Shaping a minibinder against a STAS domain

A phenylalanine stands out on one helix of this target, a STAS domain-containing protein from Micromonosporaceae, in a hydrophobic patch bordered by charged side chains. An 80-residue minibinder was mutated against this site, with each step made on the best design so far, the current lead. All structures and outcomes here were computed, and none was confirmed by experiment.

Target sequence: MAFTGITRRAGDAVIGVDLAGELSGPDVVTLQTMIFEAIIEGSPDELIVDLGGVVFLGADGHRALVSGYVVAVEYGTTYRVVSARDQVLGTLRANQTSEMLADSRDLGALLLALLSRPAAGPA

Starting binder: MKVPRRLFRLLKKVEKVSKMPMTKEEIEFLIEFISGLISLISKMMEKVKAAGSGEEEKKELEGYSYLKNKFTEIKNKLKQ

A model of the two together, with the target as the first chain:
């Protein structure tokens, strides 16, 4: 499936990544690379990932967005995912990823721990 | 001058996570995550090559090559 993405300067230290189409399938690696590049090479204070043109968010697309958050936390970049609607918004809510919409730098350590998904220790 | 220091820190964190017990889905996610980093590093290496072949570019390519090799090694172990 194909998506289109445009990276643009959205403010002095703000980069926007505007996405459209379907975020699933093999093109997800391209999506991850775009987001990683915006954070790592661009080094903005804030990255805004705009899903306004996105009509479908698959599981792999969702993981790509979470991957961007992990990198953003490591780089100290505020990471915002905006304009999700319909199935896309439902997917973000169902996967408890509404916290990507929050500006919290401590969440990166938590997300890295979630990558390993250690079981809670016996109480 | 241009190889981000935080990419080396991210490598260390990925190495640590890769040694923890993981479900199949967590392993697949980590493989995808590492693949995205490898793709970015490859793209950055292409940009360095296009910029020139001087001492600065050679040094940058060595740094990116080290990172790419290490991430690839981790990815390969996870796929076993």
């Amino acid at each position: 499936m194909a998506f289109t993405g445009i990276t643009r300067r959205a403010g002095d230290a703000v980069i926007g990544v505007d996405l459209a189409g379907e975020l699933s399938g093999p093109d997800v690696v391209t999506l991850q690379t775009m987001i990683f590049e915006a954070i790592i090479e661009g080094s903005p204070d804030e990255l805004i990932v705009d899903l306004g043109g996105v009509v479908f968010l698959g599981a792999d697309g969702h993981r790509a967005l979470v991957s961007g958050y992990v990198v953003a936390v490591e780089y100290g970049t505020t990471y915002r995912v905006v304009s999700a609607r319909d199935q896309v918004l439902g997917t973000l809510r169902a996967n408890q990823t509404s916290e990507m919409l929050a500006d919290s730098r401590d969440l990166g350590a938590l997300l890295l721990a979630l990558l390993s998904r250690p079981a809670a220790g016996p109480a | 001058m241009k190889v981000p220091r935080r990419l080396f820190r991210l490598l260390k964190k990925v190495e640590k996570v890769s040694k923890m017990p993981m479900t199949k889905e967590e392993i697949e996610f980590l493989i995808e995550f590492i693949s995205g980093l490898i793709s970015l590093i490859s793209k950055m290496m292409e940009k360095v090559k296009a910029a020139g072949s001087g001492e600065e570019e050679k040094k940058e390519l060595e740094g990116y090559s080290y990172l790419k090799n290490k991430f690839t090694e981790i990815k390969n172990k996870l796929k076993q």

At the start, the binder's second helix laid F33, L37 and L40 against that phenylalanine, target F36. Its first helix ran past target E74 and Y75.

Step 1 was V17→G, at a first-helix valine that grazed target L115. The variant ranked far worse and had no reliable placement on the target. Glycine's flexibility may have destabilized the helix.

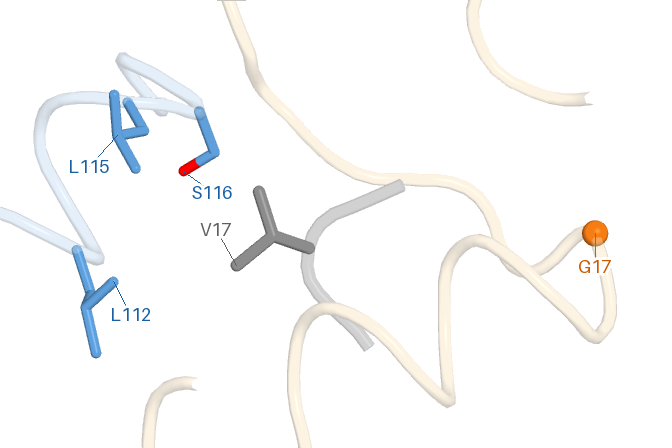
V17→G laid onto the earlier pose, with the old side chain in gray, the new residue in orange and target L112, L115 and S116 in blue. Only one of the repeated predictions is pictured each time, with dashes for its possible hydrogen bonds; the text follows the consensus of the predictions, so the two can differ.

Step 2, S35→I, replaced a second-helix serine with no lasting target contact. It ranked better and became the current lead. The isoleucine brushed target V29, while binder F29 gained packing on target S67, and binder E32 and S39 gained hydrogen bonds to target Q32 and T33. The benefit probably came from the whole helix settling against the target.

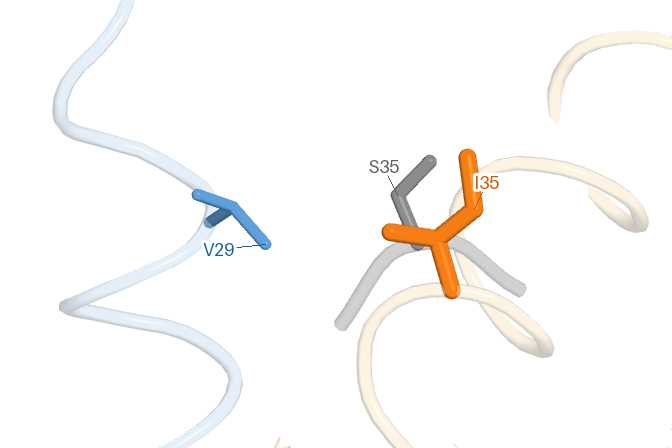
S35→I beside target V29.

In step 3, K13→M changed a first-helix lysine that lay against target E74 and L107 and formed a salt bridge with E74. Predicted affinity was far lower. Methionine touched target V70 and L107, but that hydrophobic contact apparently could not replace the charge pair.

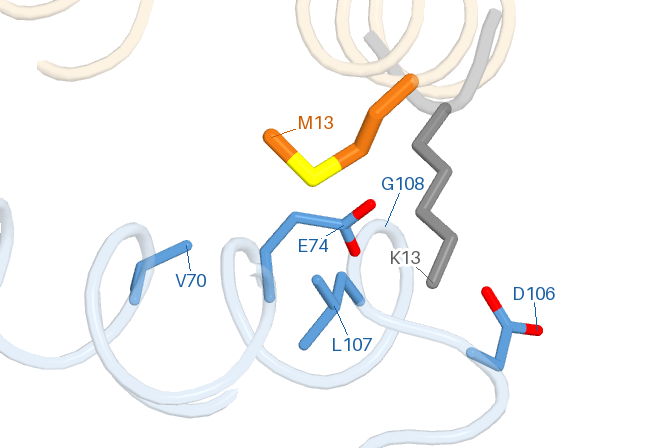
K13→M with target V70, E74 and L107.

Step 4 was K16→R/E32→D. Binder K16, in the first helix, had no regular partner, while E32, in the second, bonded to target Q32 through its backbone and paired with target R63. The design ranked worse. Aspartate kept both bonds but no longer packed against R63, the new arginine skimmed target R117, and binder R9 lost its salt bridge to target E74. Either mutation could have been responsible.

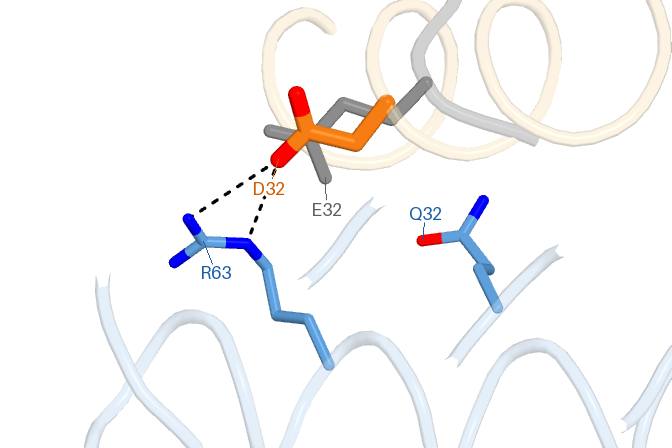
E32→D with target Q32 and R63.

Step 5 combined R6→K/M22→L/I35→S/M44→E. In the first helix, R6 bonded to the backbone of target Y75. Loop residue M22 had no stable contact, I35 brushed target V29, and second-helix M44 rested on target E41. This set was predicted to bind far worse. Lysine preserved the Y75 contacts, but the new glutamate sat near target E37 and E41, and binder S39 lost its hydrogen bond. Charge repulsion and the reversal of step 2 were both plausible causes.

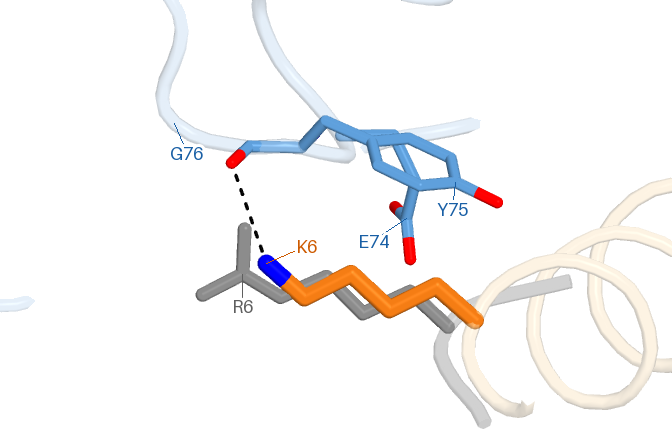
R6→K with target E74, Y75 and G76.

Step 6, R6→P/V17→T/E32→D/M44→H, changed residues that touched target Y75, L111, R63 and E41, respectively. Predicted affinity was lower. Threonine gained a hydrogen bond to the backbone of target L115, but proline lost the bond to Y75, aspartate lost the R63 salt bridge, and histidine left E41. Together these losses likely outweighed the gain.

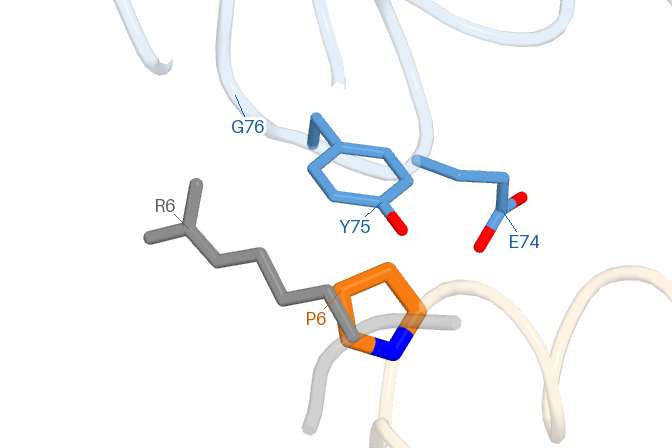
R6→P near target E74, Y75 and G76.

Step 7 made K13→H/K16→R, altering the lysine paired with target E74 and its unengaged neighbor. The result ranked far worse. Histidine touched only target L107, and arginine found no partner. Histidine is short and mostly neutral, so the missing salt bridge was again the likely cost.

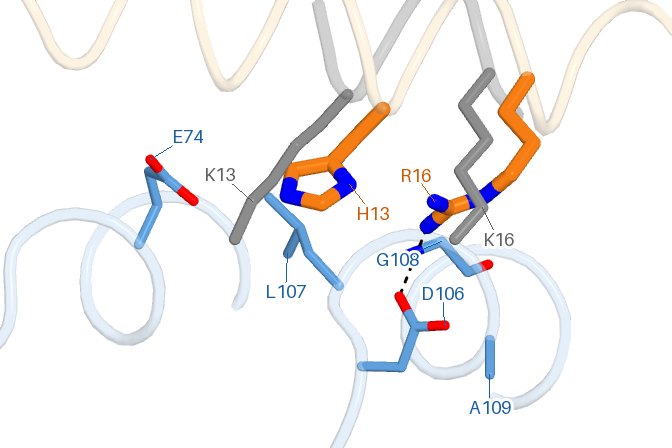
K13→H/K16→R with target E74, D106 and L107.

Step 8, L10→F/L37→Y, enlarged a first-helix leucine on target L107 and a second-helix leucine on target F36. The pair was predicted to bind far worse. Both rings kept those partners and tyrosine also reached target V71, but binder M44 came off target E41. The added bulk may have disturbed the fit, though the contacts did not explain so large a drop.

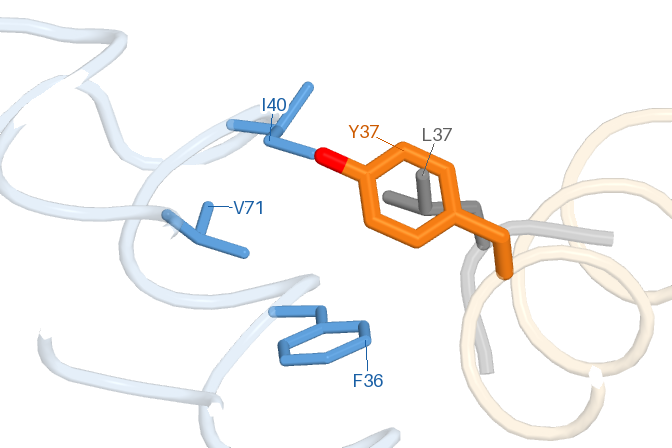
L37→Y among target F36, I40 and V71.

Step 9 introduced R6→V/L7→E/K13→I/M44→V. Binder R6 and L7 had bonded to target Y75, with L7 also touching target I40, while K13 and M44 met target E74 and E41. The variant ranked worse. The binder shifted, isoleucine lay against E74 without a charge to pair with it, and binder E32 lost its salt bridge. No single mutation could be blamed.

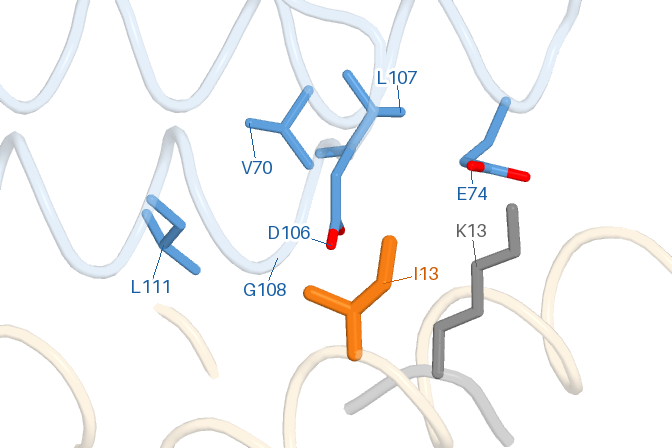
K13→I with target V70, E74, L107 and L111.

Step 10 was K2→R/R6→K/E25→K/L40→F. Loop residue K2 and second-helix E25 had no consistent contacts, R6 held target Y75, and L40 lay across target F36, E37 and I40. Predicted affinity was higher, and all four mutations entered the current lead. Binder K6 and F40 kept their predecessors' partners, and K25 reached target L107. Binder V17 and M20 now met target L114, and E26 met target L110. The larger ring may have filled the patch better, but its effect was not isolated.

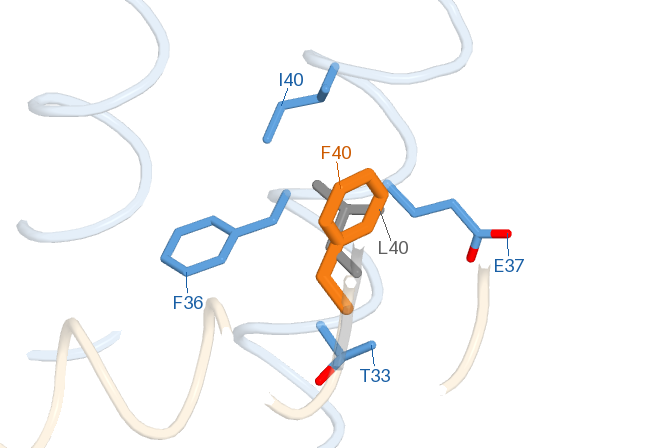
L40→F with target T33, F36, E37 and I40.

Step 11, E28→Q/G63→D, changed residues in the second and third helices that did not engage the target. It ranked better, and both were carried forward. Neither new residue made a lasting contact, so the interface offered no explanation. Replacing a helical glycine might have steadied the binder's fold.

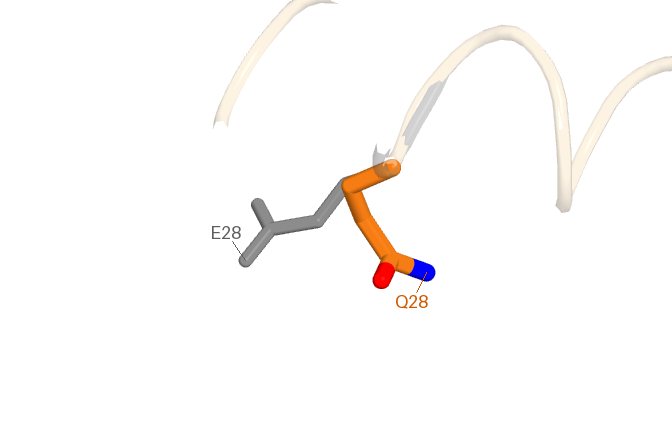
E28→Q, with no target residue close enough to draw.

Step 12 tried L10→I/K13→R. The leucine had grazed target E74 and L115, while the lysine pressed on both and paired with E74. The design was predicted to bind worse. Arginine kept the salt bridge but lost the packing, isoleucine settled on E74, and binder L7 lost its backbone bond to target Y75. Shape may matter alongside charge at position 13, although the isoleucine could also have been the cause.

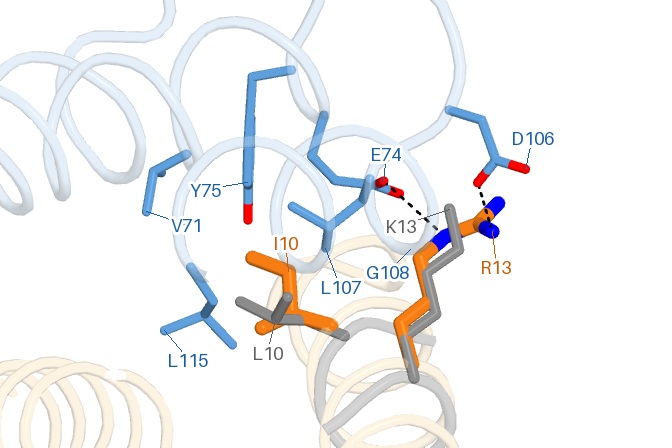
L10→I/K13→R with target E74, Y75 and L115.

Step 13 was K13→V/E32→D/I35→D/E46→D. The first three positions had touched target E74, R63 and V29, respectively, while second-helix E46 had no partner. Predicted affinity was far lower. Binder D32 still paired with R63, but valine lost E74, and binder K6 and L7 lost their hydrogen bonds to target Y75. A loosened first helix was a likely contributor.

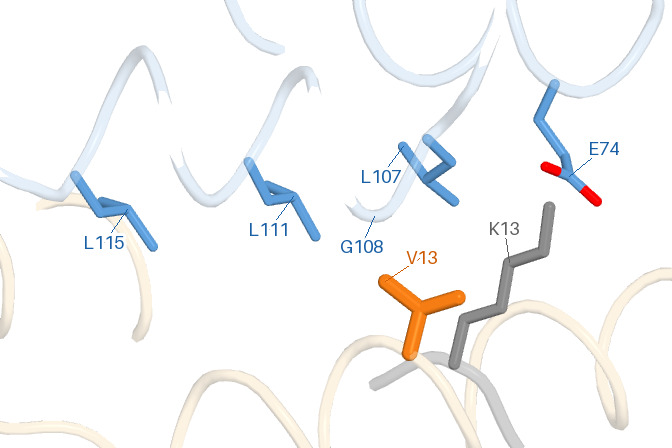
K13→V with target E74, L111 and L115.

In step 14, L10→R/E26→L replaced the leucine skimming target E74 and L115 and a second-helix glutamate resting on target L110. The variant ranked far worse, with no dependable binding pose. Without contacts to inspect, the two effects could not be separated.

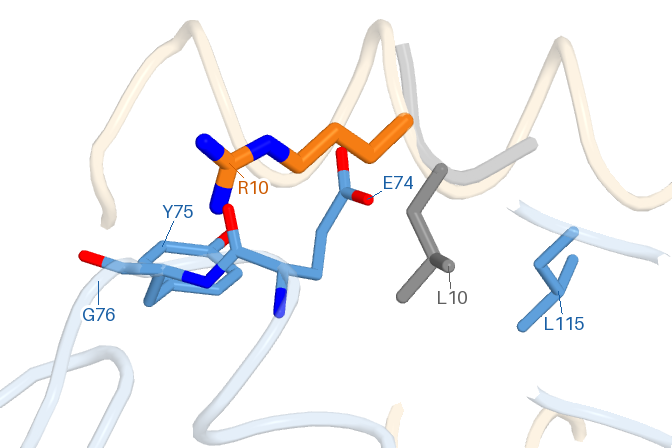
L10→R overlaid on the earlier pose, near target E74, Y75 and L115.

Step 15, G36→L, changed a second-helix glycine in light contact with target V29, Q32, T33 and F36. It was predicted to bind far worse, and its position on the target became uncertain. The helices probably approached too closely here to admit a leucine.

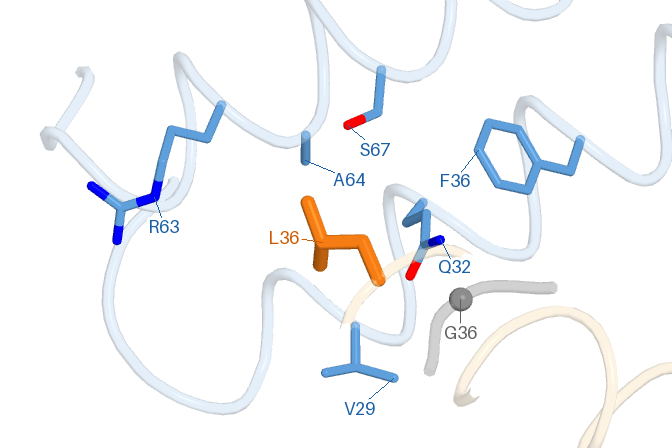
G36→L with target V29, Q32, F36 and S67.

Step 16 made E26→V alone, at the glutamate touching target L110. It ranked far worse and yielded no convincing complex. Together with step 14, this suggested that the position needs glutamate's charge or polarity, which neither valine nor leucine supplies.

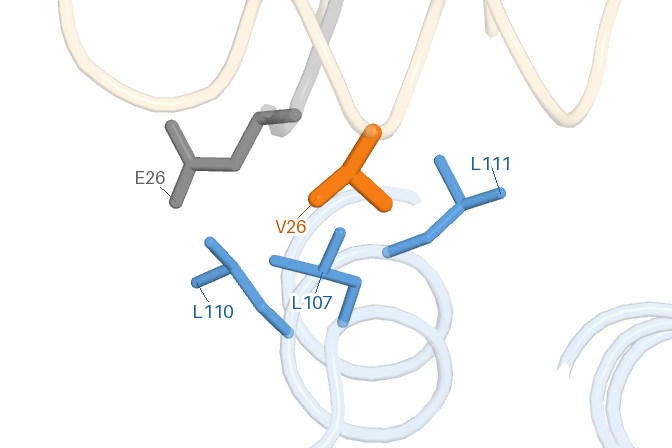
E26→V overlaid on the earlier pose, with target L107, L110 and L111.

Step 17 combined K13→L/V17→A/F33→L/F40→L. Binder K13 had paired with target E74, V17 touched target L114, F33 spanned target F36, S67, V70, V71 and L111, and F40 covered target F36, E37 and I40. Predicted affinity was lower. The binder moved, the lysine's salt bridge vanished, and L33 retained only S67 and V70. Lost charge and reduced aromatic packing may both have contributed.

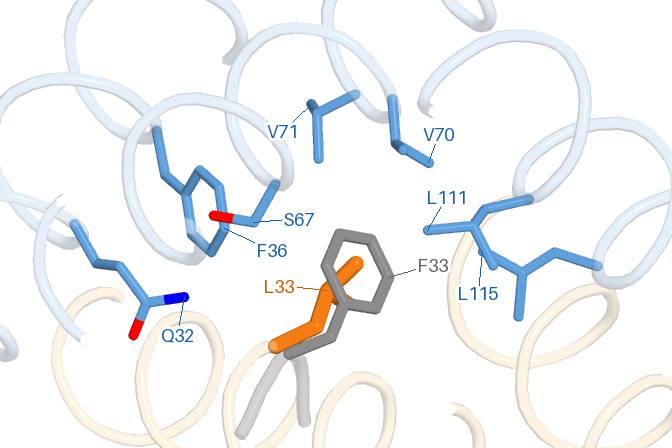
F33→L with target F36, S67, V70 and V71.

Step 18, P4→M/E32→I, replaced a first-helix proline on target I40 and the glutamate paired with target R63. The ranking was essentially unchanged, so the current lead stayed. Isoleucine packed against R63, and binder V3 took up contact with I40 as methionine left it. The new packing may have offset the lost salt bridge.

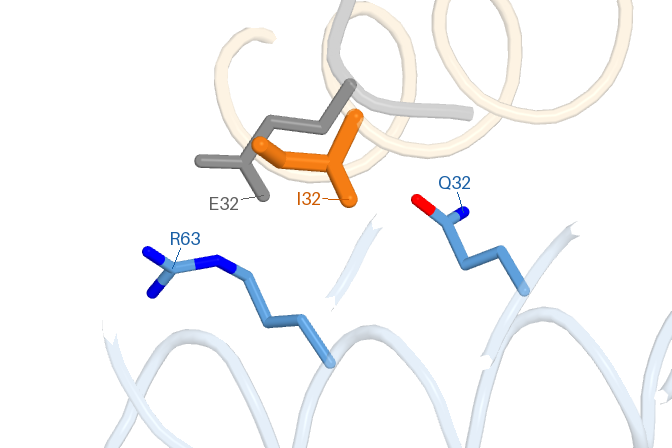
E32→I with target Q32 and R63.

Step 19 made V17→A by itself, at the valine resting on target L114. It was predicted to bind better and became the current lead. Alanine met target A113 and the binder shifted: V3 reached target I40 and E41, K6 bonded to the backbone of I40 instead of that of Y75, and L7 lost its bond to Y75. Alanine is small yet favors helices, which could explain why it fared so differently from glycine.

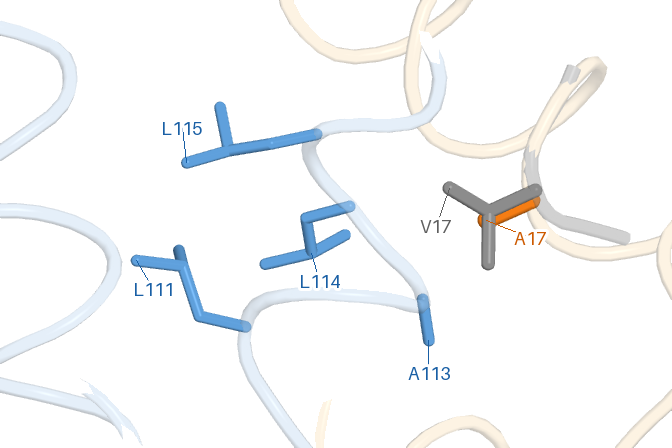
V17→A with target L111, A113, L114 and L115.

That design was the best overall. It carried K2→R/R6→K/V17→A/E25→K/E28→Q/S35→I/L40→F/G63→D and ranked far better than the start, with a confidently predicted interface.

Final binder: MRVPRKLFRLLKKVEKASKMPMTKKEIQFLIEFIIGLISFISKMMEKVKAAGSGEEEKKELEDYSYLKNKFTEIKNKLKQ

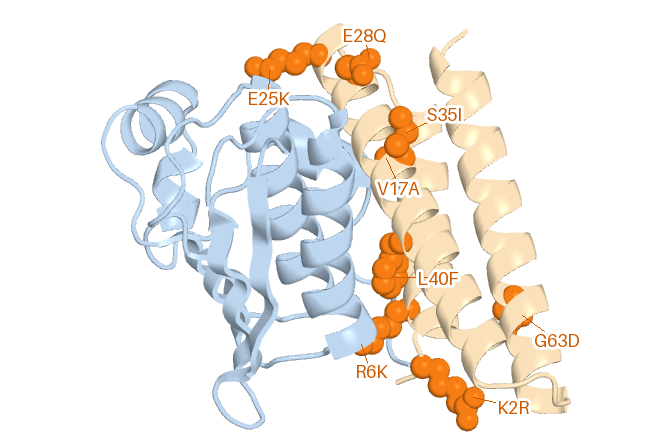
The final complex, with the target in pale blue, the binder in pale orange and side chains that differ from the start as orange spheres.

The predictions favor a binder with a hydrophobic second-helix face: F33, L37 and F40 around target F36, and F29 against target V66, V70 and L110. Along that helix they prefer glycine to leucine at position 36, and isoleucine to serine at 35. Polar residues line the edges, with binder S39 bonding to target T33, K43 and K47 meeting the acidic patch of target E37 and E41, and R9 and K13 pairing with target E74. Lysine at 13 has the strongest support, since every design that replaced it ranked worse.

Alanine is favored at binder position 17, while position 32 appears able to meet target R63 through either charge or packing. The predictions argue against glycine at 17 and a hydrophobic residue at 26. Less certainly, because those mutations came in groups, they also disfavor an acid at 44 and aromatic rings at 10 and 37.